# Side-chain replacements in a minibinder for MK0488

An arginine set in a proline-rich loop marks the binding site on MK0488, a protein from Methanopyrus kandleri. The binder has 67 residues, forming three helices and a short tail. All structures and binding outcomes here are computed predictions, not measurements.

Target sequence: MGEKLTLEEGEFLVRLARKAIVHYLESGKKIEEKPPTQRLAEKRGVFVTLKKYPDDELRGCIGFPEPIKPLVEATVEAAISAATGDPRFPPMRDPSEMEEIKIEVSVLTPPKKLEVDNPKEYVEKIEIGRHGIIVRRGARSGLLLPQVPVEEGWDEIEFLSHACLKAGLPPDWWCSPDCEIYVFEAQVFEEEEPEGPVRERDLAEEQ

Starting binder: QSLVEILFQQFEFLDKQGRMTEELREMKKKFIDMVENGGYTEEELREIMMEFVQVAQRDYGLWFPFI

In silico complex, binder last:
């Protein structure tokens, strides 16, 4: 179930993410918000991305790919984690840092396993600017959002290879007959500048 | 900030949140031993970060979707 959100619903999530981070940094507690629509109450995967403005340098990106939590709750947790729990960056401590941060919220369709007869079908079925992917081998997994290969200028093979590397696997592991690959799509809502207007990205057009 | 400083801060942050599992404690111990003994490489530090990320994904559902 991957019903599309309206721009208004996406804007709600972006504003919620900002409120959640500031509230947490000030009080140490998670904000509680009632979802204003039924779609925002449903279980969905979500990622929150924090970027420094104006250079768009990554500051944190954390999320839940599986639809196991209500979207509002998942967005709050992902936002706080992106600001404070991304091991690539120091935990954010001062809420004023958010004044230089743009927020992007990616709302995912449920990940679906790609069934293939042979690995080269992955290259044919995965679409840059449309699909995010998850590579899995037992307890090891790696996920890349659909905007990542667009931003990096990767083709399908590079996309697959980097997803394997992220899982701690050889870059050609996607060629293994035991490879498990899942695909998903995302609606990506972003602030145009810190606390500014929210728009939905069109990844296919950005290619 | 160096990767060493970032990893120290992240382990400290998890501890304050009560999220240190036994596996994460073992990971922190390995990291501290490596730093105190010296002679570590940046690749060795990245390996610890990758293990940290995999455990966080498994135990907390936290996923890091960028490079």
């Amino acid at each position: 179930m991957g019903e599309k959100l309206t721009l208004e619903e996406g804007e709600f999530l972006v504003r919620l993410a900002r409120k959640a981070i500031v509230h947490y940094l000030e009080s140490g507690k998670k904000i509680e918000e009632k979802p204003p629509t039924q779609r925002l109450a449903e279980k969905r995967g979500v990622f929150v991305t924090l970027k420094k403005y104006p250079d768009d340098e990554l500051r944190g990106c954390i999320g839940f790919p599986e639809p196991i939590k209500p979207l509002v709750e998942a967005t709050v947790e992902a936002a706080i984690s992106a600001a404070t729990g991304d091991p690539r960056f120091p935990p954010m401590r001062d809420p004023s840092e958010m004044e230089e941060i743009k927020i992007e919220v990616s709302v995912l369709t449920p990940p679906k396993k790609l069934e293939v007869d042979n690995p080269k079908e992955y290259v044919e079925k995965i679409e840059i600017g449309r699909h995010g992917i998850i590579v899995r081998r037992g307890a090891r997994s790696g996920l890349l959002l659909p905007q990542v290969p667009v931003e990096e200028g990767w083709d399908e093979i590079e996309f697959l290879s980097h997803a394997c590397l992220k899982a701690g696997l050889p870059p050609d592991w996607w060629c293994s007959p035991d490879c498990e690959i899942y695909v998903f799509e995302a609606q990506v809502f972003e602030e145009e500048e810190p606390e500014g207007p929210v728009r939905e990205r069109d990844l296919a057009e950005e290619q | 900030q160096s990767l060493v400083e970032i990893l120290f801060q992240q382990f400290e942050f998890l501890d304050k949140q009560g999220r240190m599992t036994e596996e994460l404690r073992e990971m922190k111990k390995k990291f501290i031993d490596m730093v105190e003994n010296g002679g570590y490489t940046e690749e060795e530090l990245r390996e610890i970060m990758m293990e940290f990320v995999q455990v966080a994904q498994r135990d907390y559902g936290l996923w890091f979707p960028f490079i």

Each design is compared with the baseline, the best binder so far. Replacements are always in the binder, and target residues are identified as such.

1. Three replacements are made: p.Met49Gln, p.Pro65Gly and p.Phe66Tyr. Met49 touches target Arg88, while Pro65 and Phe66 lie around target Cys61. Predicted binding improves, and this becomes the baseline. Gln49 hydrogen-bonds to the backbone of target Pro87, Gly65 to that of target Cys61, and Tyr66 to target Lys51, Glu104 and Glu151. These polar contacts plausibly help, although their contributions cannot be separated.

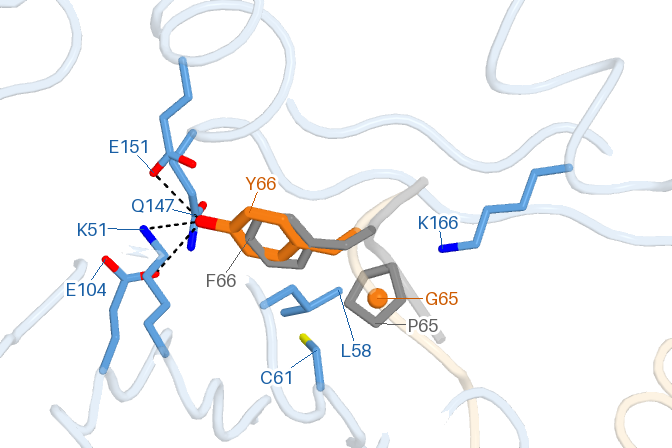
The replacements p.Phe66Tyr and p.Pro65Gly (old side chains gray, new orange) with target residues in blue, including Lys51, Cys61, Glu104 and Glu151. Throughout, dashed lines are the polar contacts of just the one model drawn; the discussion ignores those that don't recur across predictions.

2. Trp63 rests on target Phe47, Ile134 and Leu143, and Tyr66 holds its hydrogen bonds. When p.Trp63Val and p.Tyr66Lys are introduced, predicted binding weakens. The binder cannot be placed reliably, so losing two aromatic anchors is only a possible explanation.

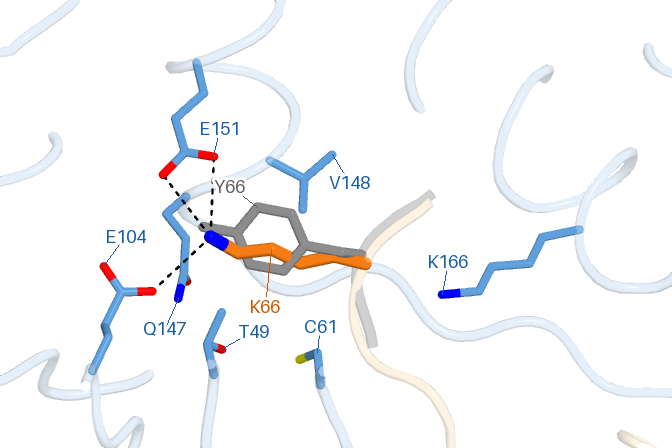
The replacement p.Tyr66Lys with target Glu104, Glu151 and Lys166.

3. Ile6 touches target Arg88, Phe89 and Pro90, and Trp63 covers the patch around target Phe47. With p.Ile6Arg and p.Trp63Phe, the binder is predicted to rank above the baseline and replaces it. Arg6 touches target Phe89, while Phe63 keeps most of tryptophan's contacts, including the backbone hydrogen bond to target Gly63. A smaller ring apparently suffices, but the contacts do not explain the gain.

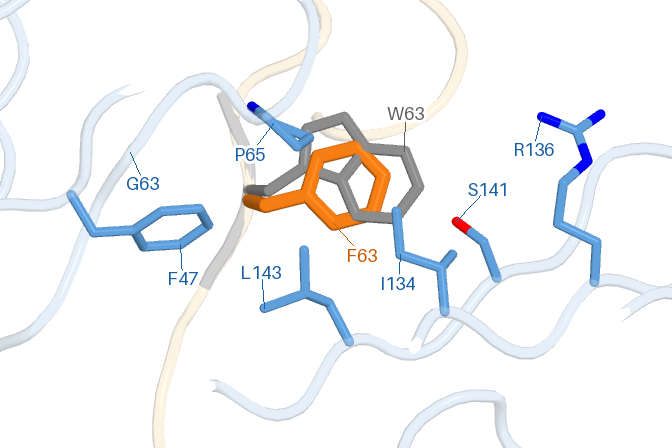
The replacement p.Trp63Phe with target Phe47, Gly63, Ile134 and Leu143.

4. This design carries p.Gln1Ile, p.Phe13Tyr and p.Leu62Met. Gln1 meets target Pro90; Phe13, target Ser81, Thr84 and Gly85; and Leu62, target Ile62 and Phe64. The computed verdict is slightly destabilizing for binding. The new residues keep those partners, and Tyr13 adds a hydrogen bond to target Ser81, leaving the small loss unexplained.

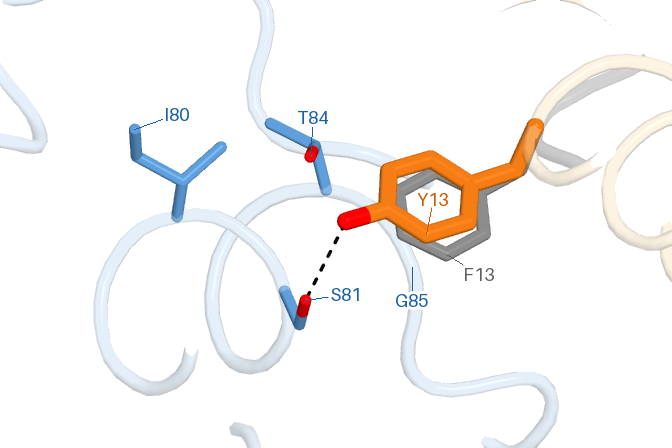
The replacement p.Phe13Tyr with target Ser81, Thr84 and Gly85.

5. The binder receives p.Met50Phe, p.Glu51Asp and p.Ile67Gln. Met50 touches target Gly168, Glu51 forms a salt bridge with target Arg140, and Ile67 lies against target Glu152 and Trp154. Predicted binding is about the same, so the baseline stays. Phe50 reaches target Ala167 and Gln67 hydrogen-bonds to target Glu152, but the shorter Asp51 loses the bridge. Gains and losses may cancel.

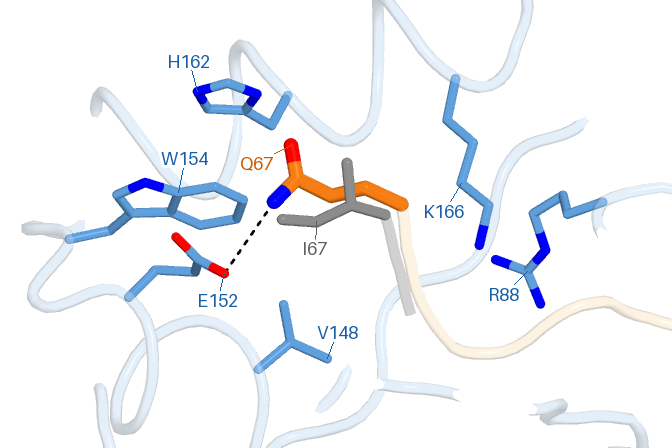
The replacement p.Ile67Gln with target Glu152 and Trp154.

6. Arg6, Gln9 and Met50 touch target Phe89, Pro91 and Gly168, respectively. When p.Arg6Asp, p.Gln9Trp and p.Met50Tyr are introduced, predicted binding weakens greatly. Trp9 adds packing, but Asp6 only grazes the target loop. Tyr50 hydrogen-bonds to target Arg140, which loses its contacts with binder Glu51 and Gln54. Either disturbance could be responsible.

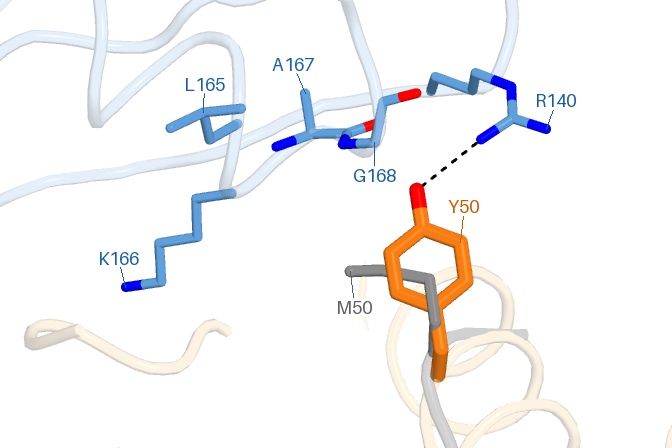
The replacement p.Met50Tyr with target Arg140, Ala167 and Gly168.

7. Gln1 meets target Pro90, Phe13 sits by target Thr84, and Phe63 covers target Phe47 and Leu143. With p.Gln1Gly, p.Phe13Gln and p.Phe63Gly, the binder is expected to rank far below the baseline. Gly1 makes little contact, Gln13 shifts to target Pro91, and binder Gly63 retains only its backbone hydrogen bond. The lost aromatic packing is the likely cause.

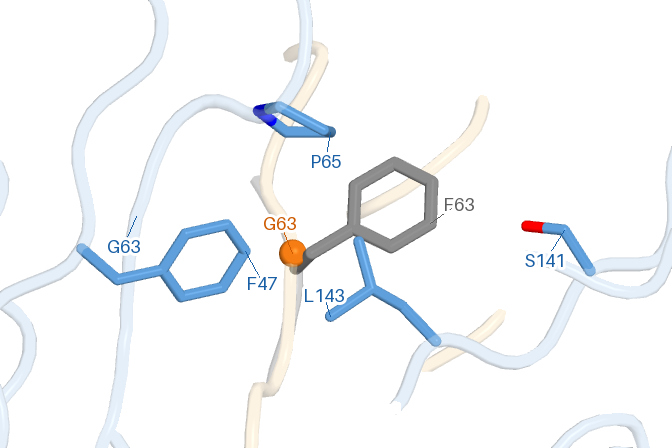
The replacement p.Phe63Gly with target Phe47, Pro65 and Leu143.

8. This design pairs p.Leu62Trp with p.Phe63Val. Leu62 lies on target Ile62 and Phe64, and Phe63 on target Phe47 and Leu143. The computed verdict is strongly destabilizing for binding, and no dependable model of the complex emerges. Design 2 also has Val63, suggesting that a short, branched side chain substitutes poorly for the ring, though neither design isolates it.

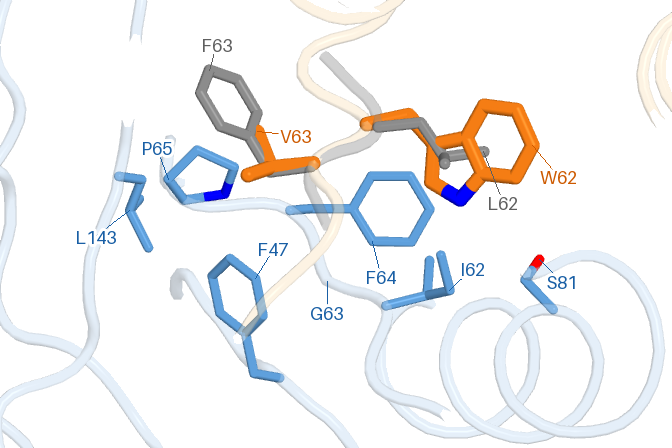
The replacements p.Phe63Val and p.Leu62Trp with target Phe47, Ile62 and Phe64.

9. The replacements are p.Met50Ser, p.Glu51Tyr and p.Phe64Tyr. Met50 touches target Gly168, Glu51 pairs with target Arg140, and binder Phe64 contacts target Ile62, Asp86 and Pro87. The predicted outcome is a large decline in binding. Tyr64 stays engaged, but Ser50 and Tyr51 find no lasting partner, and binder Gln54 and Gln57 lose their hydrogen bonds to the backbone of target Ser141. The third helix probably loosens its hold.

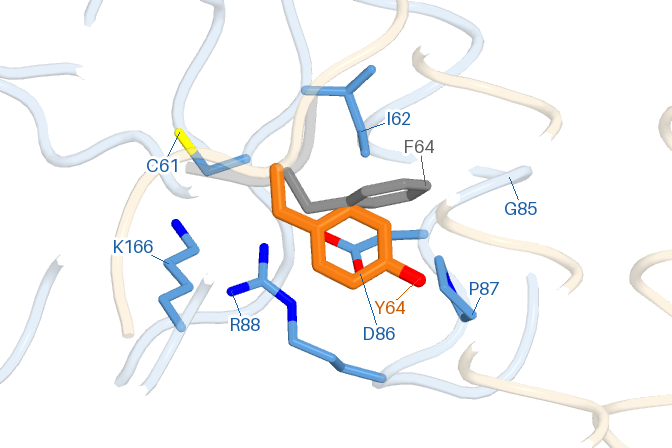
The replacement p.Phe64Tyr with target Ile62, Asp86, Pro87 and Arg88.

10. Phe13 rests by target Thr84, and Ile67 against target Glu152 and Trp154. When p.Phe13Tyr and p.Ile67Trp are introduced, modelled binding weakens. Tyr13 again hydrogen-bonds to target Ser81. Trp67 moves to target Leu58, and binder positions 65 and 67 lose their backbone hydrogen bonds to target Arg88, suggesting that the bulky ring displaces the tail.

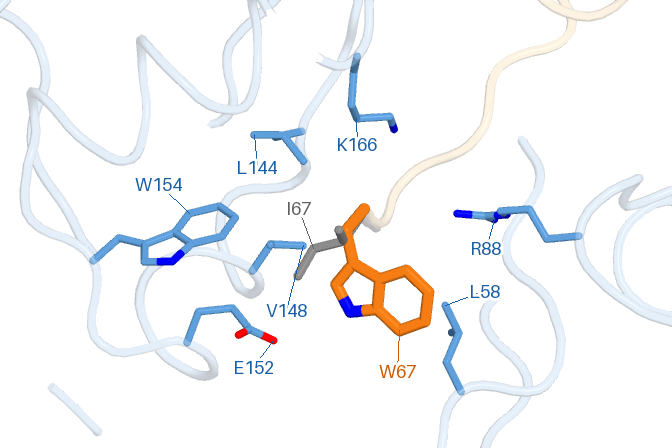
The replacement p.Ile67Trp with target Leu58, Arg88 and Trp154.

11. Gln49 hydrogen-bonds to the backbone of target Pro87, and Glu51 pairs with target Arg140. With p.Gln49Leu and p.Glu51Asp, the binder is predicted to rank far below the baseline. The Leu49 side chain touches that proline but cannot hydrogen-bond, and Asp51 scarcely reaches the arginine. Design 5 tolerates Asp51, which casts suspicion on Leu49, although the other replacements there may mask a cost.

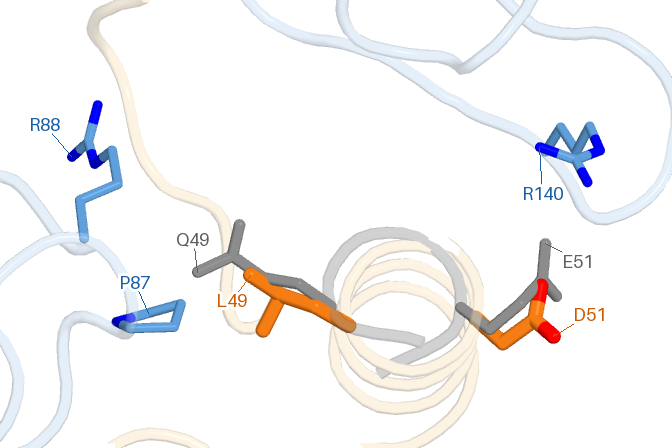
The replacements p.Gln49Leu and p.Glu51Asp with target Pro87, Arg88 and Arg140.

12. This design combines p.Gln10Ala, p.Val53Met and p.Ile67Gln. Gln10 touches target Pro87, Val53 only brushes it, and Ile67 meets target Glu152 and Trp154. The computed verdict is stabilizing for binding, and all three enter the baseline. Ala10 keeps its contact, Met53 reaches target Pro87 and Arg88, and Gln67 hydrogen-bonds to target His162. Fuller packing against the loop may help, as may the new bond.

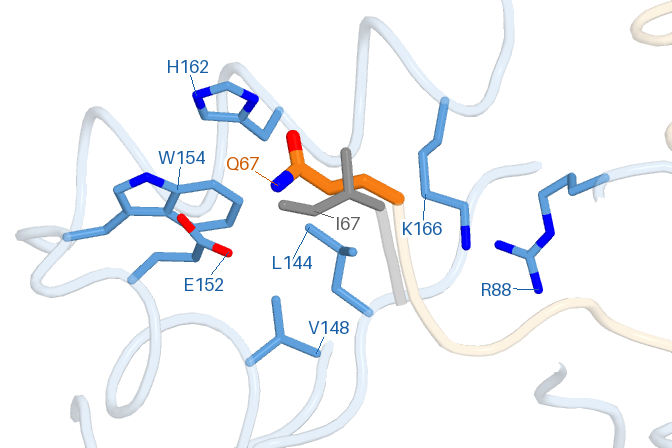
The replacement p.Ile67Gln with target Arg88, Trp154 and His162.

13. Two replacements are made: p.Gln9Asp and p.Glu23Ala. Gln9 touches target Pro91 and hydrogen-bonds to target Arg93, while Glu23 has no regular target partner. Predicted binding is essentially unchanged, and neither is kept. Asp9 forms a salt bridge with target Arg93, perhaps offset by binder Arg6 losing contact with target Arg88.

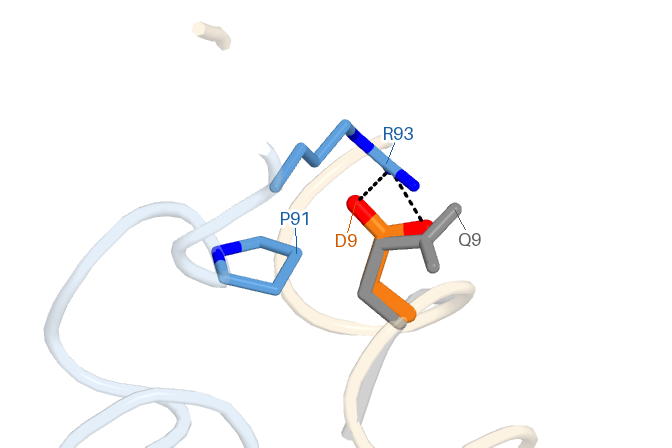
The replacement p.Gln9Asp with target Pro91 and Arg93.

14. Gln9 contacts target Pro91 and Arg93, and binder Phe64 contacts target Ile62, Asp86 and Pro87. When p.Gln9Trp and p.Phe64Val are introduced, predicted binding hardly changes, and the baseline stands. Trp9 lies on target Pro90 and Pro91. Val64 preserves much of the packing and the backbone hydrogen bond to target Lys166, so a ring seems dispensable here.

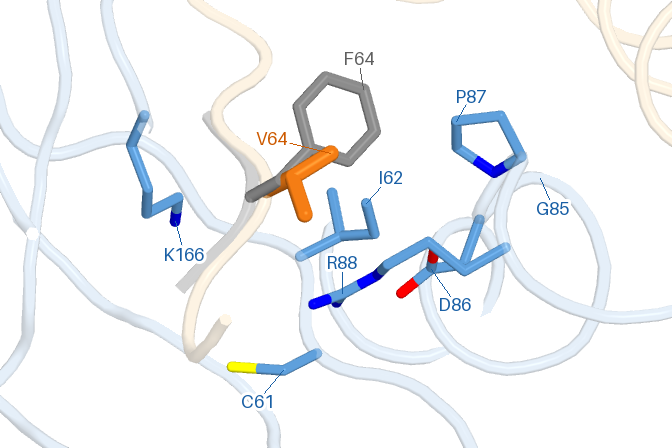
The replacement p.Phe64Val with target Ile62, Pro87 and Lys166.

15. Gln9 hydrogen-bonds to target Arg93, and Met50 touches target Lys166 and Gly168. With p.Gln9Asp and p.Met50Phe, the binder is expected to rank slightly above the baseline and replaces it. Asp9 makes a salt bridge with target Arg93, and Phe50 spreads across target Arg140, Ala167 and Gly168. Each also appears in an earlier neutral design, so neither earns the credit alone.

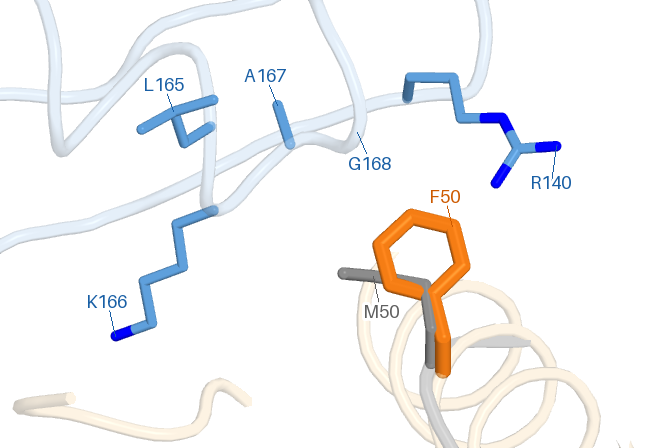
The replacement p.Met50Phe with target Arg140, Ala167 and Gly168.

16. This design carries p.Leu14Gln and p.Asp15Glu, at first-helix positions without persistent target contacts. The computed verdict is neutral for binding, and the baseline stays. Neither new residue engages the target, which probably explains the result, although binder Phe13 and Gln17 gain contact with target Tyr24.

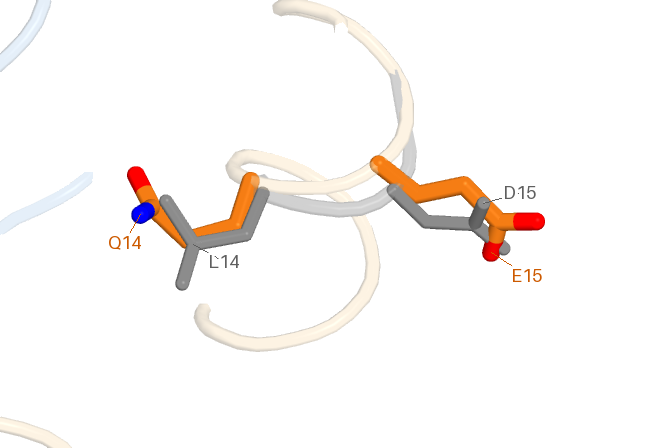
The replacements p.Leu14Gln and p.Asp15Glu, with no target residue near enough to draw.

Design 15 is the best overall and is predicted to bind far better than the starting binder. It accumulates the replacements of designs 1, 3, 12 and 15.

Final binder: QSLVERLFDAFEFLDKQGRMTEELREMKKKFIDMVENGGYTEEELREIQFEFMQVAQRDYGLFFGYQ

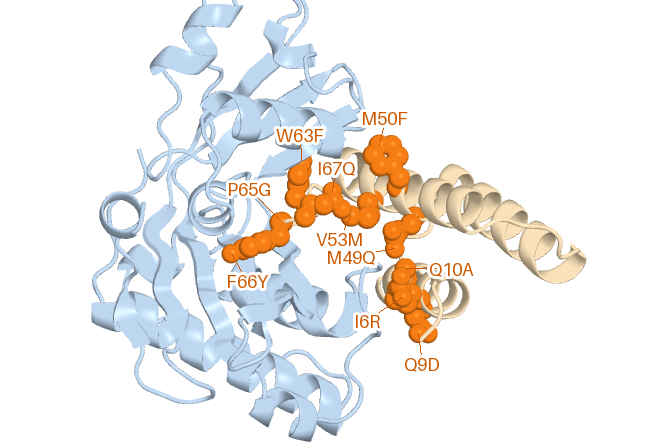
The final complex, with the target pale blue, the binder pale orange and side chains that differ from the start as orange spheres.

Because the replacements come in groups, preferences at single positions remain inferences. In the binder's tail, the predictions favor leucine at 62, an aromatic ring at 63 against target Phe47 and Leu143, and a hydrophobic residue at 64. They also favor glycine at 65, paired with the target backbone, tyrosine at 66, reaching target Lys51 and Glu151, and glutamine or isoleucine at 67.

On the binder's helices, they favor Phe13 beside target Thr84, with Arg6, a small Ala10, a hydrogen-bonding Gln49 and a long Met53 along the proline-rich loop. Phe50 and an acid with glutamate's reach at 51 suit target Arg140, while position 9 is comparatively permissive. Predicted binding suffers in combinations that put valine or glycine at 63, lysine at 66, tryptophan at 67, aspartate at 6 or a more polar residue at 13, and in those that strip the third helix of several polar contacts at once.